Client: A tryptophan sits on a helix at the edge of this site, on a carrier domain-containing protein from a Caldilineaceae bacterium.

The target sequence is: MATKDEISQVVLTTLAEKLDEWTIDHGELTLQTRLINELGLSSIDVVHVLMSINMQLNERLQYGNFMVTEQHKDDVPVEAIVDYIVTSLNEGEDAFLAA

The starting binder is: QFNLPPEALLSLIEVEFESEDEARAYLADLIRKNAGQLPERPEDKPDSAKDFGGVPNVYVFKRTDTSIVVVLRIGNRIYLSPDPDVIREIRRQN

In silico complex, binder last:
């Protein structure tokens, strides 16, 4: 059973590591941090983060629905990634089939 | 199915669309929104992925020399991987 607190910690830590690797200045990262408007990340940058999260979790999430629905938004909060992962790990990615 | 170590597959993202046209539209939009990461000059291309130059339906996005994403479309599926060898193996199987 994956909890929101556990997944939030993994996501925020992984995001901080990628930002540091890319030399992107950032303040305190929270679930409300906006990936595009506050951090300046592109949709491909977000893909890097998702790939790194899979490595940290040892999970092969495909992020299909997330990629289709969230990637085109101008402002994506960290919480969107966390919620997707929590639901996917507990209910399967099929919970997001295009309905 | 792939001749790859299991850890290489952890970073592979596969998105399946209802149709080839939807996958094409998604890829076109991805390219448009991330054009700044597509190397335009030969000297800017990552050495690890230079063999994809001119290959249809394959795009290499580069944030840094060590942070890249290779994107491949086959039919109604889009594959994304930071490891060019993963994309090479998927192409070999298809």
């Amino acid at each position: 059973m994956a909890t929101k607190d556990e997944i939030s910690q993994v996501v925020l830590t992984t995001l901080a590591e990628k930002l540091d690797e890319w030399t992107i200045d950032h303040g305190e990262l929270t679930l409300q941090t906006r990936l595009i408007n506050e951090l300046g990340l592109s949709s491909i940058d977000v893909v890097h983060v998702l790939m790194s999260i899979n490595m940290q979790l040892n999970e092969r999430l495909q992020y299909g629905n997330f990629m289709v629905t969230e990637q085109h938004k101008d402002d994506v909060p960290v919480e969107a990634i966390v919620d997707y992962i929590v639901t996917s790990l507990n209910e399967g990615e099929d919970a997001f089939l295009a309905a | 199915q792939f001749n790859l170590p299991p850890e290489a597959l952890l970073s592979l993202i596969e998105v399946e669309f209802e149709s080839e046209d939807e996958a094409r539209a998604y890829l076109a939009d991805l390219i448009r929104k991330n054009a700044g990461q597509l190397p335009e000059r030969p000297e800017d291309k990552p050495d690890s992925a230079k063999d994809f130059g001119g290959v249809p339906n394959v795009y290499v996005f580069k944030r840094t020399d060590t942070s890249i994403v290779v994107v491949l479309r086959i039919g109604n599926r889009i594959y994304l991987s930071p490891d060019p060898d993963v994309i090479r193996e998927i192409r070999r199987q298809n």

Consultant: That is the target's Trp22. The site runs from there past Ile44, Asp45 and Met51 to a loop bearing Arg60. Every structure and binding label here is a prediction from a modeled interface, not a measurement.

Client: Verdict on a candidate with L9W, S11V, L30A and F61V?

Consultant: Detrimental, by prediction. Val11 reaches the target's Met55, but Ala30 loses leucine's contact with target Ile44, and binder Asn34 drops two hydrogen bonds nearby. Shrinking two side chains around Ile44 may be the cost.

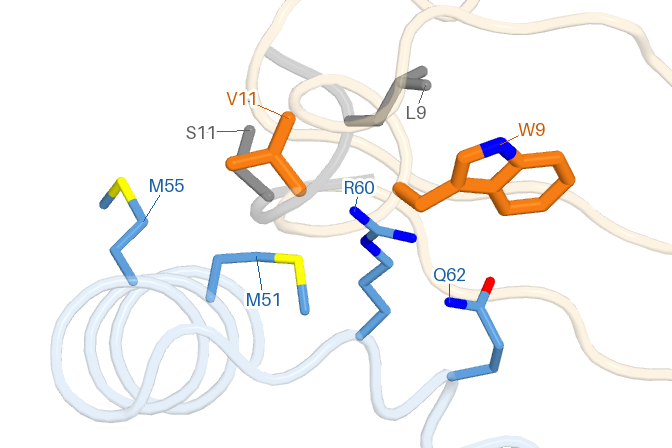
L9W and S11V near target Met51, Met55 and Arg60, with old side chains gray, new ones orange and target residues blue. The close-ups each come from a single predicted structure, whose polar contacts are dashed; the discussion ignores those that don't recur across predictions.

Client: Are Q37Y, R63K, S67L and P82L together harmful or helpful?

Consultant: Harmful, the predictions suggest. Lys63 keeps the salt bridge to target Asp45 but leaves Trp22. Leu67 cannot make serine's hydrogen bonds to target Glu21 and Trp22, and Tyr37 loses one to Ser42. No single replacement can be blamed.

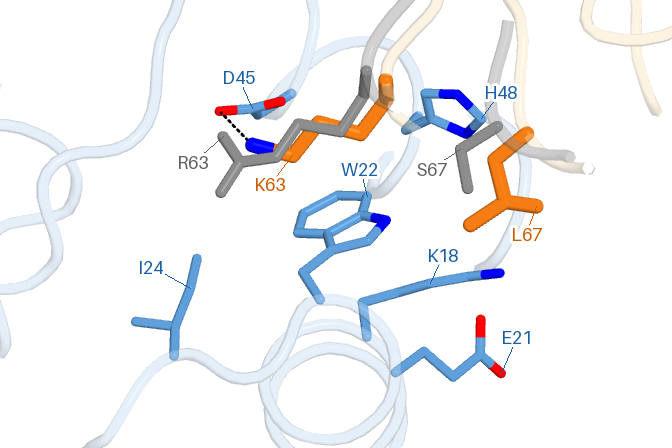
S67L and R63K near target Glu21, Trp22 and Asp45.

Client: Does R63W give better affinity than the working design has?

Consultant: No, about equal predicted affinity. On the binder's second strand, tryptophan still lies against target Trp22 and Asp45. The salt bridge goes, so it seems dispensable when a broad ring covers that surface.

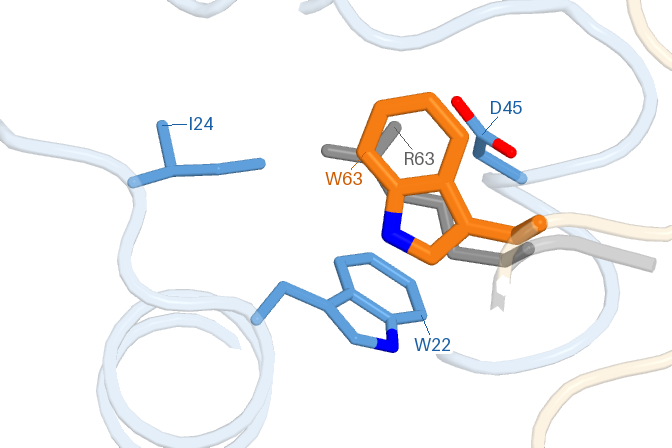
R63W near target Trp22 and Asp45.

Client: True or false: with L9A, the binder no longer binds as well.

Consultant: False; it is predicted to bind about as well. Alanine in the first helix still meets target Arg60, so leucine's extra carbons apparently add little.

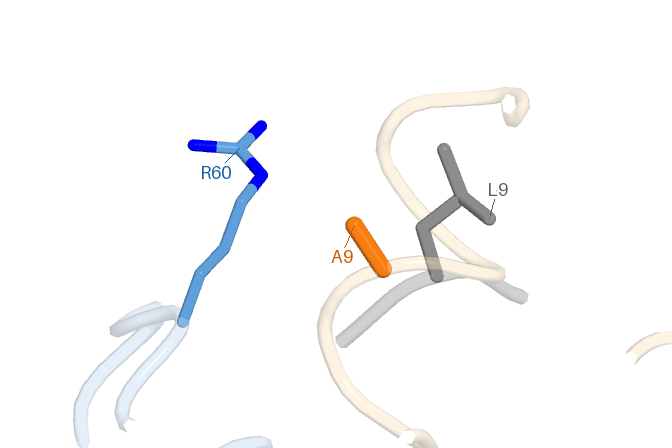
L9A beside target Arg60.

Client: Verdict on E7L, L10W, E14M and V15N?

Consultant: Detrimental in the model. Binder Leu10 touches target Met55, Asn58, Glu59 and Arg60, with a backbone hydrogen bond to Asn54. Tryptophan, perhaps too bulky, only grazes Arg60. The backbone bond from position 14 to target Gln62 also goes.

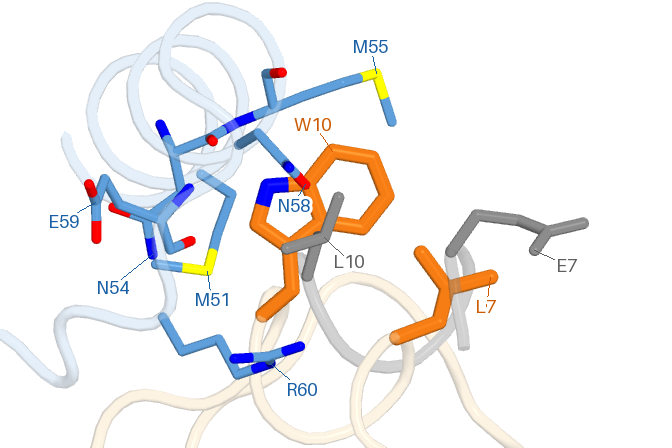
L10W and E7L near target Asn54, Met55 and Arg60.

Client: Is I13M harmful or helpful?

Consultant: Helpful, by prediction. Isoleucine on the first strand touches target Met51 and Tyr63; methionine keeps both and adds Val47, Leu50 and Met67. Its longer, unbranched chain probably fills this hydrophobic pocket better, although other binder residues lose some contact. This becomes the working design.

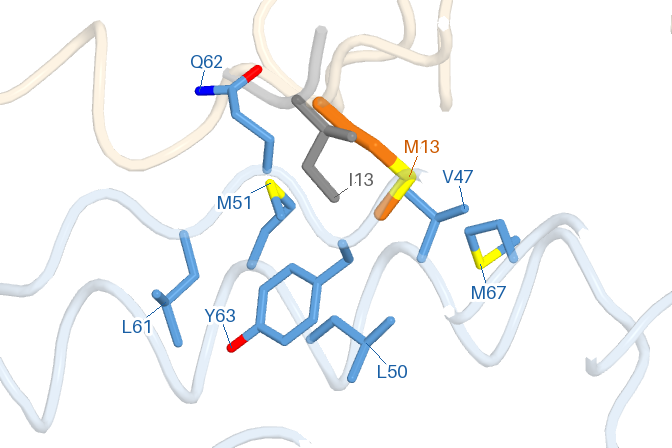
I13M among target Val47, Leu50, Met51, Tyr63 and Met67.

Client: Do L9D, L10S, L30Y and F61N improve affinity?

Consultant: No, much poorer predicted affinity. Asp9 gains a salt bridge to target Arg60, but Ser10 keeps only its backbone bond. Tyr30 and binder Asn34 both lose target Ile44. The new charge pair seems unable to offset the lost packing.

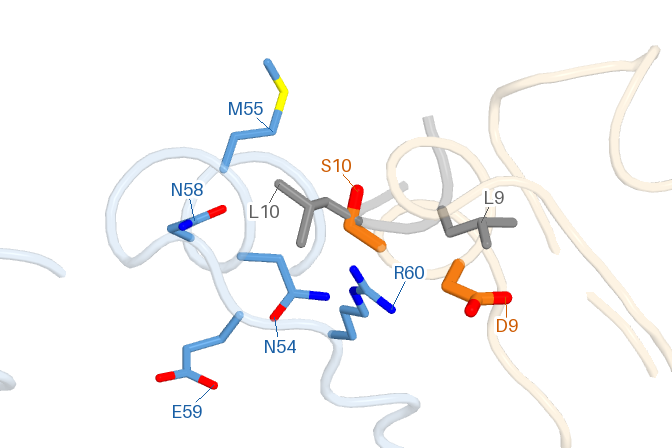
L10S and L9D near target Asn54 and Arg60.

Client: True or false: V15L, Y26H, Q37Y and R63V weaken binding.

Consultant: True, it is expected to bind far less well. Leu15 and Tyr37 add packing, but Val63 leaves target Asp45 altogether, and binder Asn34 loses its bond to the Ile44 backbone. Valine may be too short to stand in for arginine, though it is not tested alone.

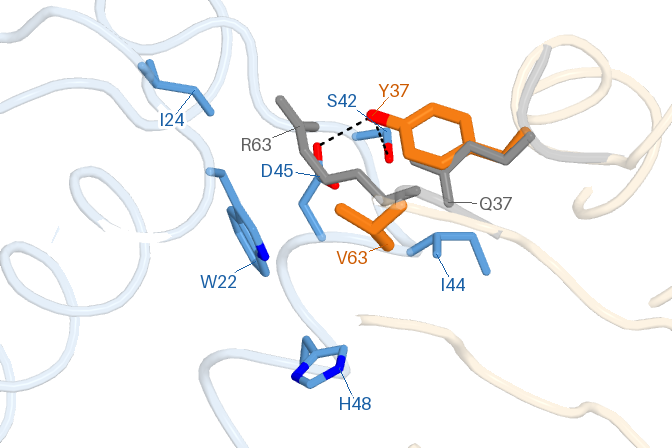
Q37Y and R63V near target Trp22, Ser42 and Asp45.

Client: Verdict on S11V alone?

Consultant: Neutral, as computed. Valine rests on target Met51 and Met55, which serine only brushes, but binder Leu10 loses Met55, so the changes may cancel. Ser11 stays.

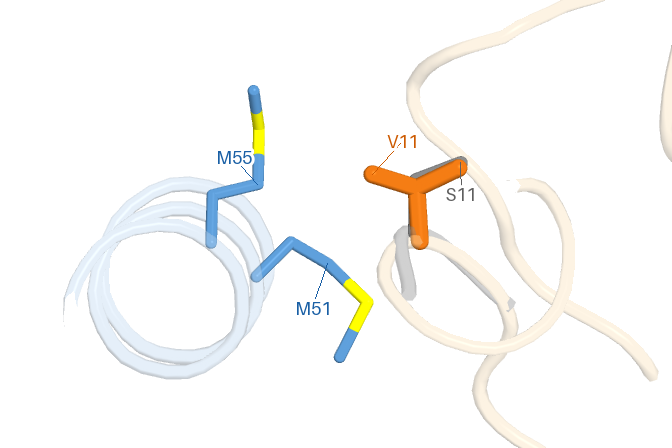
S11V beside target Met51 and Met55.

Client: Are L9W, L10N, F61M and V71Y harmful or helpful?

Consultant: Very harmful, the model suggests. Asn10 hydrogen-bonds to target Asn58 but gives up Asn54, Met55 and Glu59. Binder Leu30 leaves target Ile44, and binder Asn34 loses its bonds to Ser42 and Ser43. Both patches appear to suffer.

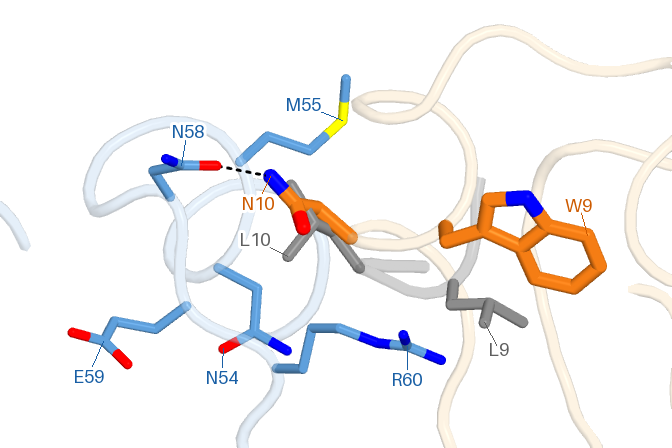
L10N and L9W near target Asn58 and Arg60.

Client: Does F61I give better affinity?

Consultant: No, far poorer predicted affinity. Isoleucine on the second strand still touches target Ile44, but binder Leu30 no longer does, and binder Asn34 loses its bonds to Ser42 and the Ile44 backbone. The phenyl ring may help position those neighbors.

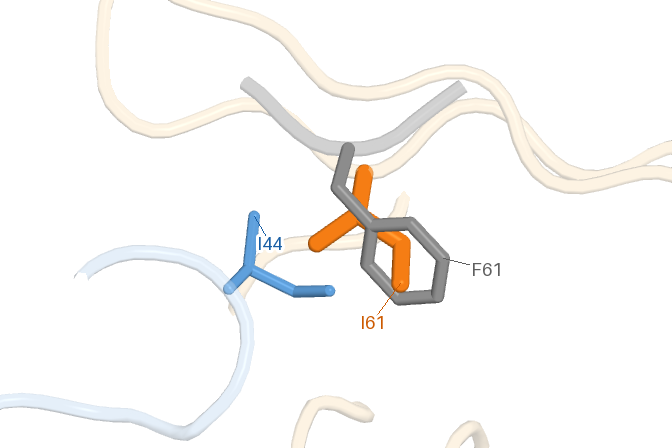
F61I beside target Ile44.

Client: True or false: L9G, S11T, R63M and S67A weaken binding.

Consultant: True, it binds less well in the prediction. Met63 covers target Trp22 and Asp45 without a salt bridge, Ala67 loses serine's hydrogen bonds, and Gly9 hardly reaches target Arg60. Several small losses may add up.

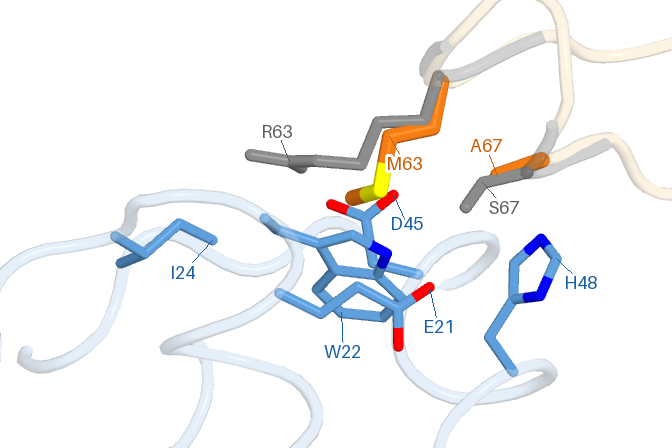
R63M and S67A near target Glu21, Trp22 and Asp45.

Client: Verdict on L80K?

Consultant: Severely detrimental, by prediction, with no reliable bound arrangement emerging. Leu80, on the fourth strand, only skims target Val47, so its contacts don't explain this. A charge may be unwelcome beside that hydrophobic surface, or may disturb the binder's fold.

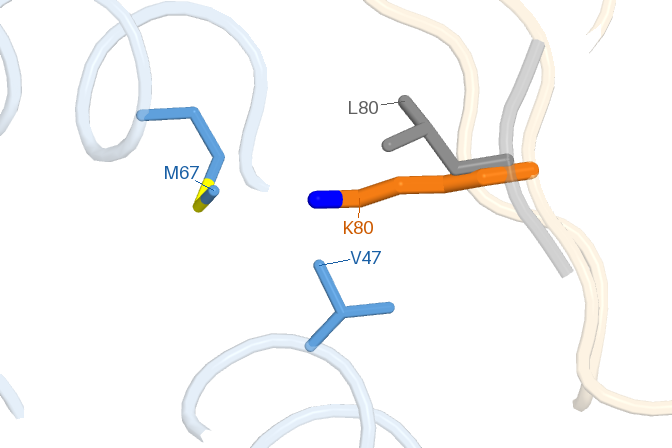
L80K laid onto the earlier design's pose, near target Val47 and Met67.

Client: Are L12H, V15I, N34R and L80N harmful or helpful?

Consultant: Predicted to be very harmful, and again the binder cannot be placed with confidence. Arginine replaces Asn34, the second-helix residue bonding to target Ser42, Ser43 and the Ile44 backbone, while position 80 turns polar. Either could matter.

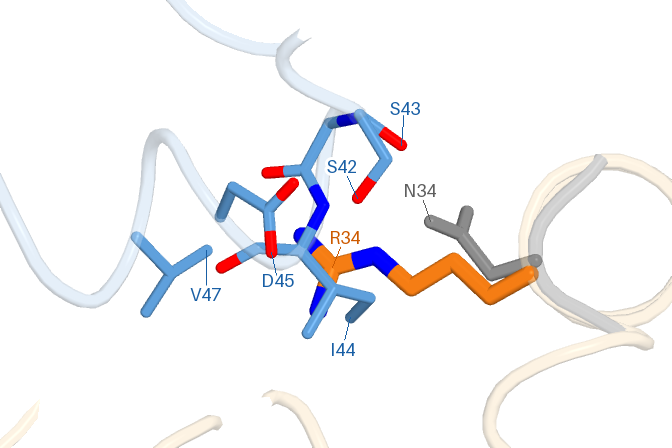
N34R laid onto the earlier design's pose, near target Ser42, Ser43 and Ile44.

Client: Do E14Q, Y26R, D29N and N34H improve affinity?

Consultant: No, much poorer computed affinity. Arg26 gains a hydrogen bond to target Gln71, but His34 merely leans on Ser42, Ser43 and Ile44, and Gln14 loses the backbone bond to Gln62. Asparagine's small amide probably suits the start of the target's helix better than a ring.

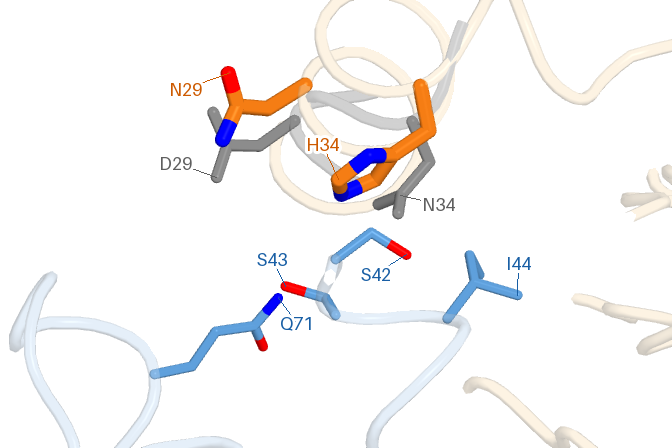
N34H and D29N near target Ser42, Ser43, Ile44 and Gln71.

Client: True or false: F61M alone weakens binding.

Consultant: True, it is modeled to bind less well. Methionine keeps contact with target Ile44, yet binder Leu30 and Asn34 suffer the same losses as with isoleucine. Hydrophobicity alone seems insufficient.

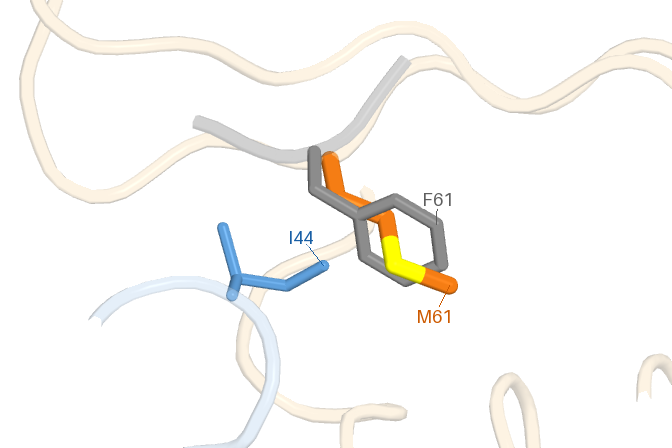
F61M beside target Ile44.

Client: Verdict on L12T, M13S, V15S and P82Y?

Consultant: Strongly detrimental, as modeled. Of methionine's five target partners, Ser13 keeps only Met51, and Thr12 loses a backbone bond to target Gln62. Tyr82 adds target Met55, which probably cannot make up for an emptied pocket.

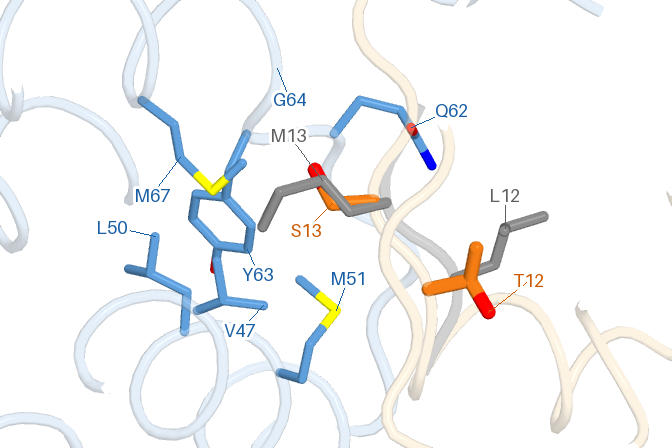
M13S and L12T near target Val47, Met51, Gln62 and Met67.

Client: Is F61W harmful or helpful?

Consultant: Harmful, the predictions suggest. Tryptophan still meets target Ile44 and binder Asn34 keeps its bonds, though binder Arg63 loses packing on target Asp45. The contacts explain little here; phenylalanine's exact size and shape may simply fit best.

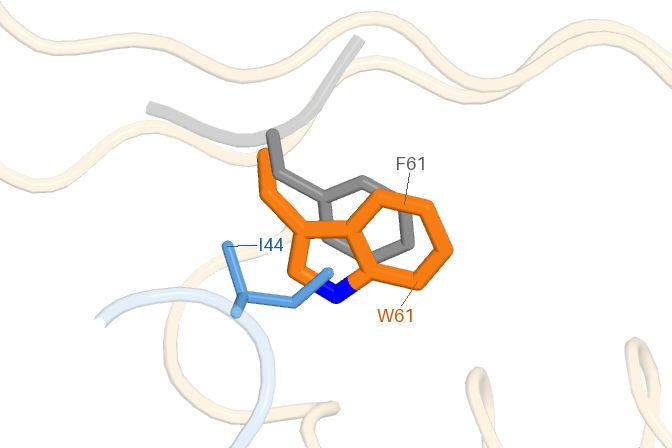
F61W beside target Ile44.

Client: Do L9W, L10M, S11L and G53A give better affinity?

Consultant: Yes, better predicted affinity, so all four carry forward. Met10 keeps the backbone bond to target Asn54 and now packs against it too, while leaving Arg60. Leu11 covers target Met51 and Met55, Trp9 stays on Arg60, and binder Pro6 gains a backbone bond to Arg60. Ala53, in a loop, makes no lasting contact. Fuller hydrophobic cover by the first helix is a plausible reason, but no replacement is isolated.

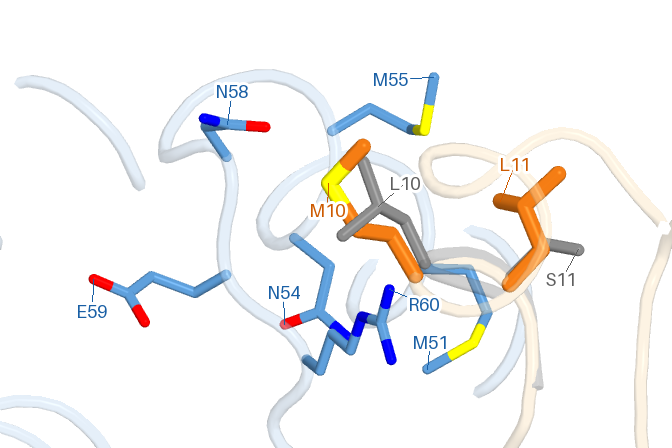
L10M and S11L near target Met51, Asn54 and Met55.

Client: Which design is best overall?

Consultant: That one, combining I13M with L9W, L10M, S11L and G53A. It is predicted to bind better than the start, with a confidently modeled interface.

Its sequence is: QFNLPPEAWMLLMEVEFESEDEARAYLADLIRKNAGQLPERPEDKPDSAKDFAGVPNVYVFKRTDTSIVVVLRIGNRIYLSPDPDVIREIRRQN

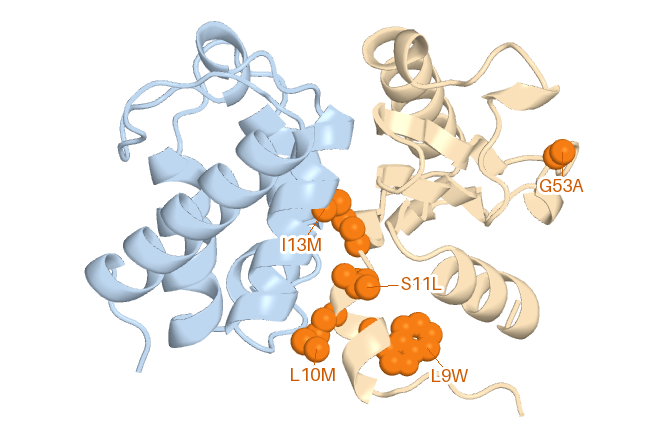
The whole final complex, target pale blue and binder pale orange, with side chains that differ from the start as orange spheres.

Client: What does this target want from a binder?

Consultant: The predictions favor methionine at binder position 13, in the pocket of target Val47, Leu50, Met51, Tyr63 and Met67. They favor flexible hydrophobic side chains at 10 and 11 near target Met55, although that evidence comes from combined replacements. Around target Ile44, they favor Phe61 and Leu30 for packing and Asn34 for hydrogen bonds. On the Trp22 side, Gln37 and Ser67 supply hydrogen bonds, and position 63 accepts arginine or tryptophan. Position 9 is tolerant.

They disfavor lysine at 80 and every replacement tried for Phe61. Candidates that put small polar residues at 10 or 13, or replace Asn34, also fare badly, even when they gain contacts elsewhere.